# Side-chain swaps in a minibinder for restriction endonuclease subunit S

Target, restriction endonuclease subunit S from Bacillota (possibly a single domain): MSDLVIEYKETVDSECTLPVLTSSKTEGVVLQEEHFGRVQNHDITGYNILPRNYCTYRNRSDGVDFTFNINRCCDKGIISKFYPVFYGNNSDIFFISMVLNYCDEVVHEIAYTCTGTGQKVLSFLDLQKMNIRVPSYDEQKKISQYFEQLDNLITLHQREIEYIQK

Starting binder: MSKEELKEKALELLEEFQEAMKKARQKFLKLLDRFLKNDNSDSVDEIREALVKVLESYEKVSKKARKLLEEVQS

Structure prediction before any mutation:
Amino acid sequence: MSDLVIEYKETVDSECTLPVLTSSKTEGVVLQEEHFGRVQNHDITGYNILPRNYCTYRNRSDGVDFTFNINRCCDKGIISKFYPVFYGNNSDIFFISMVLNYCDEVVHEIAYTCTGTGQKVLSFLDLQKMNIRVPSYDEQKKISQYFEQLDNLITLHQREIEYIQK
Amino acid sequence: MSKEELKEKALELLEEFQEAMKKARQKFLKLLDRFLKNDNSDSVDEIREALVKVLESYEKVSKKARKLLEEVQS
Repeated sequence: MSDLVIEYKETVDSECTLPVLTSSKTEGVVLQEEHFGRVQNHDITGYNILPRNYCTYRNRSDGVDFTFNINRCCDKGIISKFYPVFYGNNSDIFFISMVLNYCDEVVHEIAYTCTGTGQKVLSFLDLQKMNIRVPSYDEQKKISQYFEQLDNLITLHQREIEYIQK
Repeated sequence: MSKEELKEKALELLEEFQEAMKKARQKFLKLLDRFLKNDNSDSVDEIREALVKVLESYEKVSKKARKLLEEVQS
């Protein structure tokens, strides 16, 4: 994967005014205020900048389940230093995140790659060392766009079912 | 057919297709997983076409369900 993804390592100091983001399995990348229902008062020194269409994940897990989410909610925000930030290098970041989240053999390789005896750690360097075969960039874009359309339809369709049931 | 019967039929159609979409999503992910591991398996075109077929089927089922619901609301 070292040829597919590049780490974006830009950090901020305590005077930064960019919005604070969080990443959750259920909501993806959202404003931290929206997720917790309030502004949290904590030290943001050393937080990572997370631009729009950049991918992040929490590099620590109690299991081996890591979730990769893309910032689609704002042009630029900041996220905890435990969240590496990366983008595609001649690769489609939406395709890459889809593969990392949902393809079973890749998910299993992540599980064997992470380190630690209690809380597991997946460094970006170790993520980069994984080898996967990918189609051309143009095909990556088509596949990820169609897959996103399908996921959106599944979500919309479920909401329509729930609305009709009322 | 009564309005309640039309609503129930529309709901059954939508629920059946919801399950079909979820199964097609999983089948696609399995096809992609094999491609990522094996140069000699499926082509990229076959992987893409599987997604396109699911999206086309959605349009047909959604149109039928909406027609039933319009009859209930008219």

Every structure here is computed, and every effect comes from comparing predicted interfaces, with nothing measured.

1. Our template, the best design so far, is initially the starting binder. Its D33, on the first helix, touches target C103 and hydrogen-bonds to the backbone of E105, close to that residue's negative charge. Would ordering D33E get me a better binder? Prediction: no, an equivalent one. Glutamate keeps these contacts and also reaches target D104, while binder K30 gains a salt bridge to D104. The swap still leaves an acid among acids, which may be why little changes. The template stays.

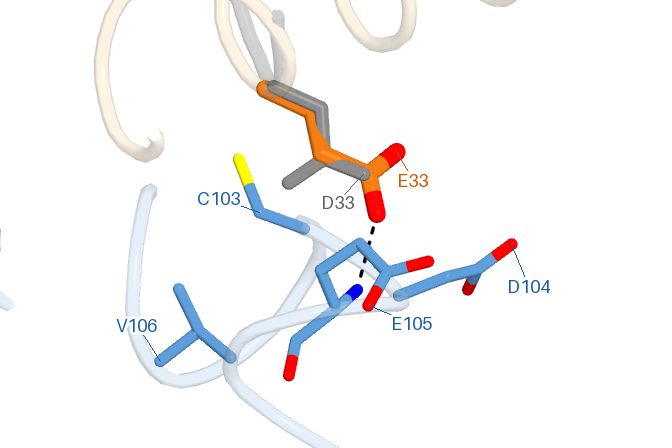
D33E beside target C103, D104 and E105, with the old side chain in gray, the new one in orange and target residues in blue. Here and below, any dashes link polar atoms that lie close in one sampled model; the description keeps to bonds found in a majority of the models.

2. Early in the binder's first helix, K7 touches target I164 and hydrogen-bonds to its backbone, while L11 rests against I164 and Q165. Does the K7L, L11Y variant hold onto the target as well as the template? Prediction: no, it holds less well. L7 cannot make the hydrogen bond and only grazes I164. Y11 shifts to target I161 and hydrogen-bonds to Q165, while binder E15 loses its own bond to Q165. The lost contacts may outweigh the new ones, but either swap could be responsible. Neither is kept.

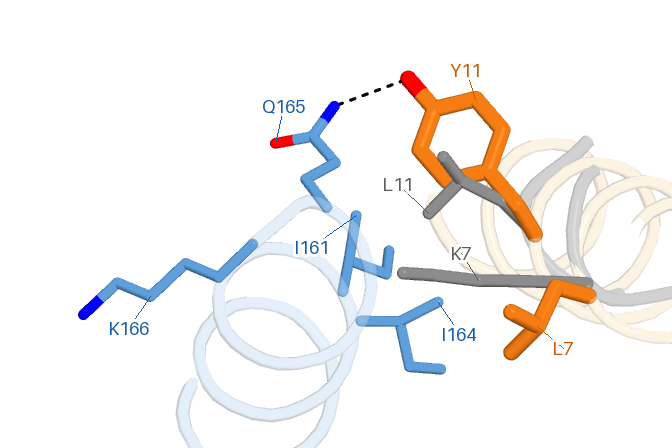
K7L and L11Y near target I161, I164 and Q165.

3. Binder F35 lies against the target loop formed by R133, V134 and P135. On the binder's second helix, D45 sits near the like-charged target E139. Is binding preserved with F35Y and D45R? Prediction: yes, essentially preserved. Tyrosine covers the same loop residues, suggesting room for a hydroxyl on the ring. Reversing the charge at 45 should remove a repulsion, but the arginine finds no lasting partner on the target. The template is unchanged.

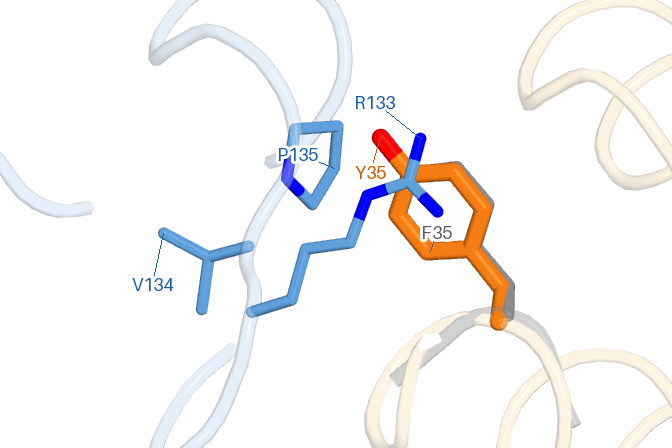
F35Y against target R133, V134 and P135.

4. Binder L14, on the first helix, leans on target H157 and I161, and its backbone hydrogen-bonds to H157. Is L14D better, worse or a tie? Prediction: much worse. The variant has no reliably modelled position on the target, so there are no new contacts to read. A likely cause is that aspartate puts a charge where leucine offered a greasy surface, and stripping water from a charge is costly. L14 stays.

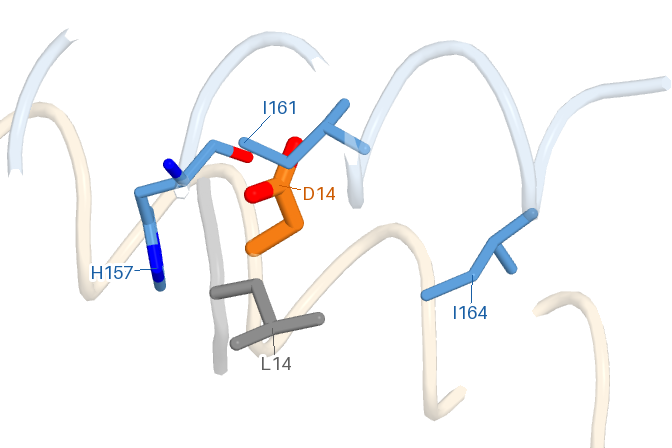
L14D, laid onto the template's pose, near target H157, I161 and I164.

5. Binder L11 touches target I164 and Q165, and at the far end of the same helix F35 covers target R133 to P135. Would a design with L11M and F35I be a better one to order? Prediction: no, a worse binder. Methionine keeps leucine's partners and adds I161, but isoleucine reaches only P135. Binder D33 also loses its hydrogen bond to target E105. Losing the broad aromatic face is a plausible cause, although the swaps are not tested separately. Both are dropped.

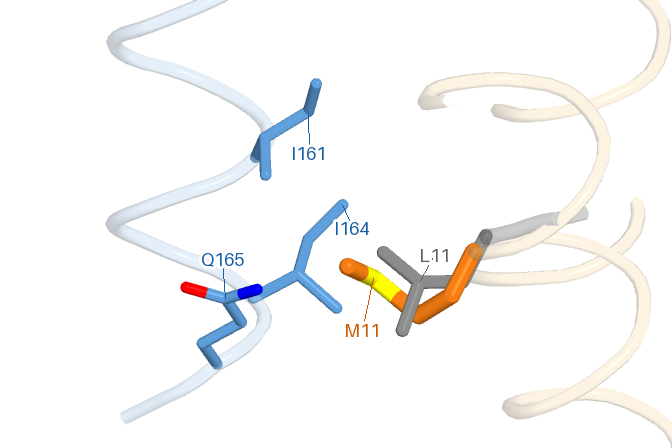
L11M beside target I161, I164 and Q165.

6. On the binder's second helix, V44 touches target P135 and E139. Does V44M keep the template's grip? Prediction: yes, it holds just as well. Methionine retains P135 and trades E139 for I143, while binder L36 picks up target V134. The position seems to accept either nonpolar side chain, with no clear reward for extra length. The template keeps V44.

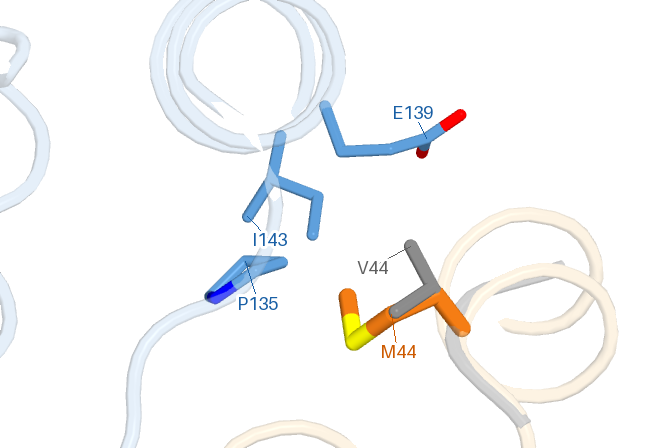
V44M among target P135, E139 and I143.

7. Binder L29, on the first helix, sits against two target aromatics, Y102 and F147. Does binding survive L29S? Prediction: no, it is greatly reduced. The modelling cannot settle on a placement for this variant. Serine is small and polar, so it probably leaves bare the ring surfaces that leucine covered. L29 stays.

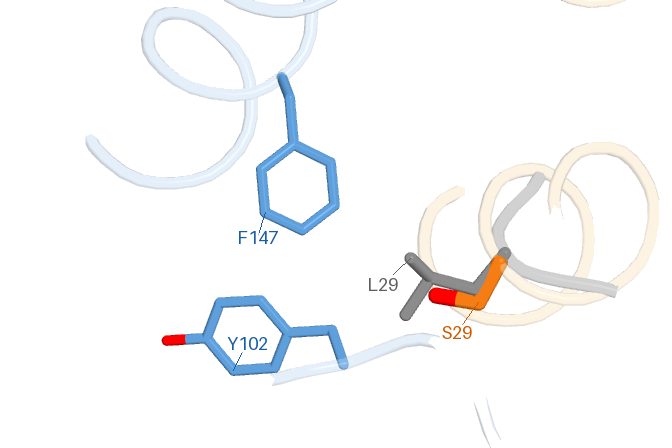
L29S next to target Y102 and F147.

8. Near the end of the binder's first helix, L36 touches target V99 and C103 and shares a backbone-to-backbone hydrogen bond with R133. Which tag fits L36N: better, worse or tie? Prediction: tie. Asparagine keeps V99 and the backbone bond, loses C103, and adds a side-chain hydrogen bond to the R133 backbone. Binder L32 now reaches V99 too. These gains may offset the lost nonpolar contact. The swap is not adopted.

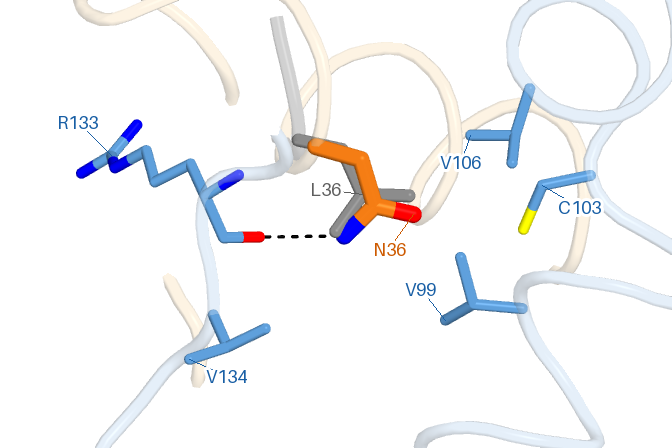
L36N near target V99, C103 and R133.

9. Binder Y58, on the second helix, rests against target L153 and H157. Would ordering Y58H improve on what I have? Prediction: no, it is an equivalent binder. Histidine keeps both contacts and hydrogen-bonds to H157, while the backbone of binder L14 loses its bond to that residue. This looks like one hydrogen bond traded for another, and tyrosine's larger ring appears dispensable. The template stands.

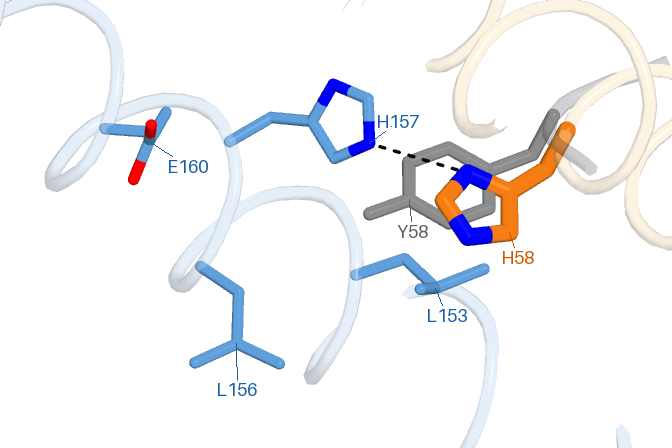
Y58H beside target L153 and H157.

10. Binder Q18, on the first helix, touches target H157, Q158 and I161, and hydrogen-bonds to both Q158 and the I154 backbone. Does Q18V hold on as well? Prediction: yes, just as well. Valine makes neither hydrogen bond but still touches H157, Q158 and I161. Covering this surface may matter more than bonding to it, since water competes for polar partners. The template retains Q18.

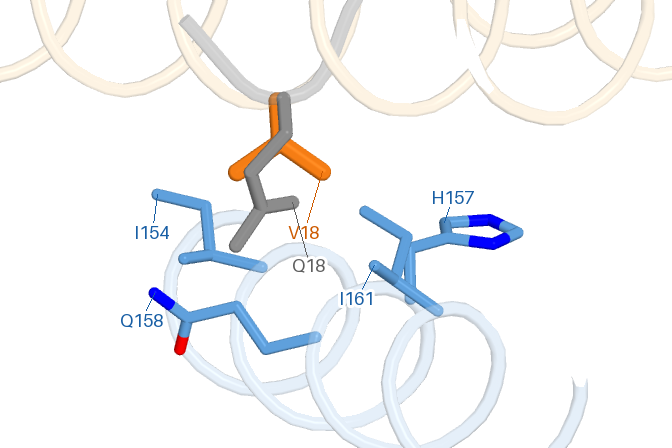
Q18V near target I154, H157, Q158 and I161.

11. In the binder's first helix, L14 contacts target H157 and I161, and L32 contacts target F95 and C103. Is binding preserved when L14F and L32Y come together? Prediction: no, it is sharply reduced. No dependable arrangement of the complex emerges. Both swaps put a large, rigid ring in place of leucine, so crowding at either site could be the cause. Both leucines stay.

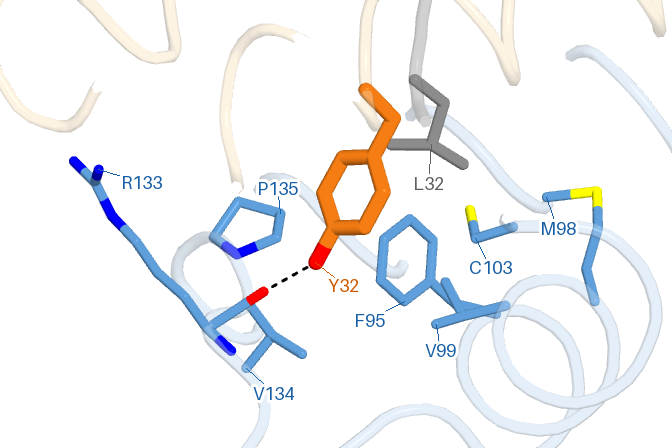
L32Y near target F95, M98, V99 and C103.

12. In the loop between the binder's helices, D39 forms a salt bridge with target R133. Binder I47, on the second helix, only brushes target I143. Is the D39S, I47V variant better, worse or tied? Prediction: tied. Serine gives up the salt bridge and hardly reaches R133, while valine remains marginal to I143. The bridge seems to contribute little, as is common for charge pairs exposed to water. Neither swap is carried forward.

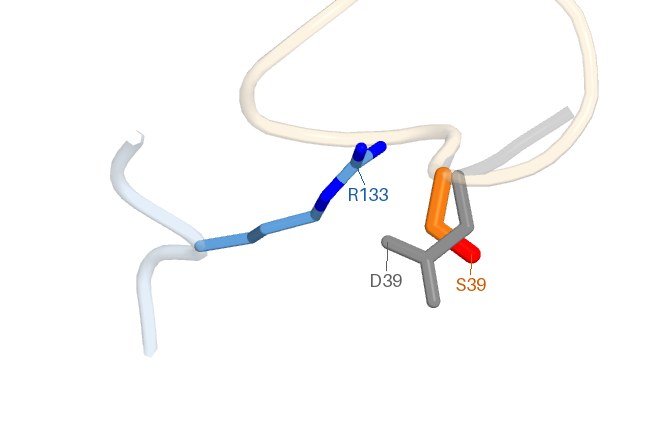
D39S beside target R133.

13. Binder L36 lies against target V99 and C103, its backbone bonded to that of R133. Would L36V be a better binder to order? Prediction: yes, a better binder. Valine keeps V99 and the backbone bond, and now rests against R133 in place of C103. Binder L32 gains target M98 and V99, and binder M21 gains target L153. A more compact residue may let the helix settle closer. Asparagine also brought L32 to V99 yet only tied, so staying nonpolar may matter too. L36V joins the template.

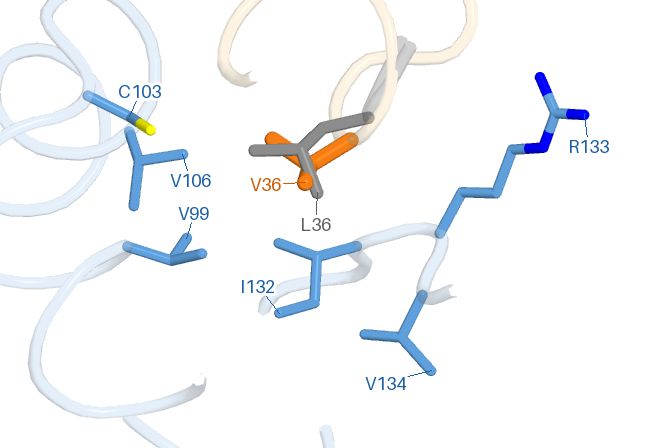
L36V near target V99, C103 and R133.

14. In the new template's first helix, F28 nestles against target M98, I143 and F147. Binder D33 touches target C103, D104 and E105, hydrogen-bonding to the E105 backbone. Does the F28M, D33E variant hold the target as well? Prediction: no, it holds less well. E33 adds a hydrogen bond to the D104 backbone, and binder K30 pairs with D104, but M28 makes no consistent contact with the target. Since D33E alone tied on the earlier template, suspicion falls on F28M. Neither swap is kept.

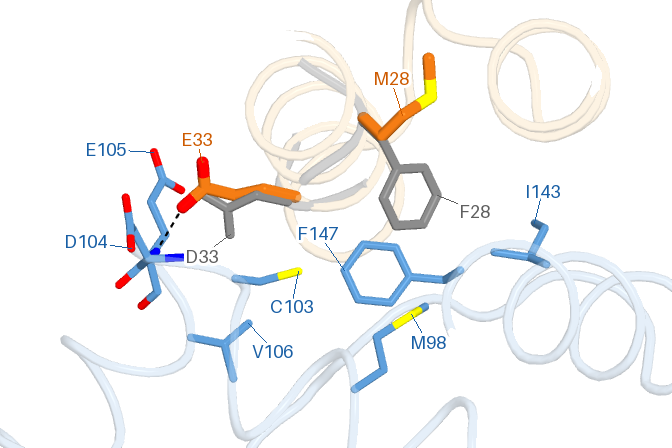
F28M and D33E with target M98, C103, D104, E105, I143 and F147.

15. Binder F28 again starts against target M98, I143 and F147. Is binding preserved with F28M alone? Prediction: no, it is reduced. Methionine once more fails to engage the target steadily, and binder V54 loses target L150. F28M is therefore enough to cause a predicted loss. Being hydrophobic apparently does not suffice here, as a slim, flexible chain probably cannot fill the space the way a flat ring does. F28 stays.

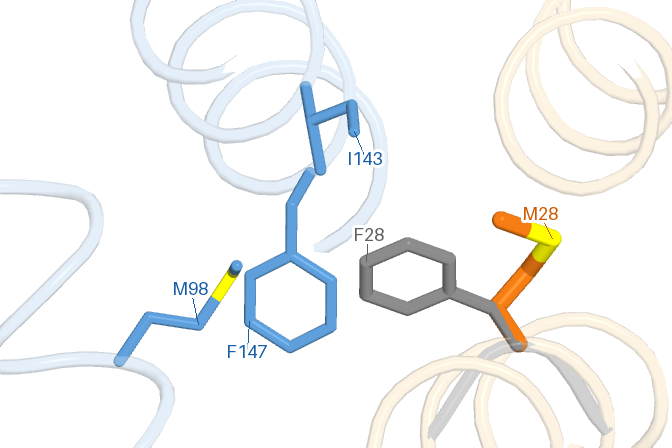
F28M near target M98, I143 and F147.

16. Binder F17, on the first helix, only skims target H157, while Y58, on the second, lies against target L153 and H157. How should F17N with Y58R be tagged: better, worse or tie? Prediction: better. N17 touches H157 and hydrogen-bonds to it, whereas R58 leaves H157 and scarcely meets L153. Binder L14 loses its backbone bond to H157, and binder K7 and L11 lose interactions with target I164. Asparagine may be a better-placed partner for the histidine, but the contacts do not fully explain the gain, and neither swap can be credited alone. Both enter the template.

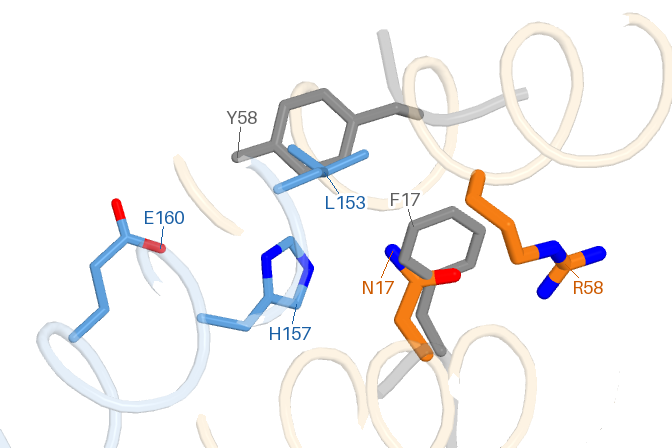
F17N and Y58R around target L153, H157 and E160.

The best design overall carries F17N, L36V and Y58R. It is predicted to bind far better than the starting binder, with a confidently modelled interface.

Final binder: MSKEELKEKALELLEENQEAMKKARQKFLKLLDRFVKNDNSDSVDEIREALVKVLESREKVSKKARKLLEEVQS

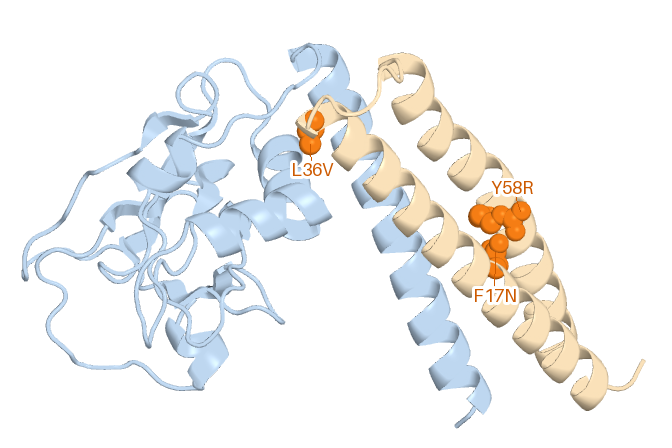
The final complex, with the target in pale blue, the binder in pale orange and the side chains that differ from the start as orange spheres.

So what does this target want? The predictions favor a long, largely nonpolar face on the binder's first helix. Keep an aromatic ring at 28 against target M98, I143 and F147, leucine at 29 against Y102 and F147, and leucine at 14 against H157 and I161. Compact valine is preferred at 36, beside target V99 and R133. Leucine at 32 and an aromatic at 35 look prudent, though that evidence comes from paired swaps. Near target H157, the favored combination is asparagine at 17 with arginine at 58.

Binder M21, R25, R48, L51 and L55 also line the modelled interface, with R25 and R48 forming salt bridges to target D151 and E139, but these positions are untested. The swaps tried at 18, 33, 39, 44, 45 and 47 suggest some freedom there.

The predictions argue against an acid at 14, a small polar residue at 29, methionine at 28, and bulky rings at 14 and 32 together. They also disfavor L11Y with K7L, and L11M with F35I. An extra hydrogen bond or salt bridge is no guarantee of a predicted gain, so preserve the nonpolar fit first.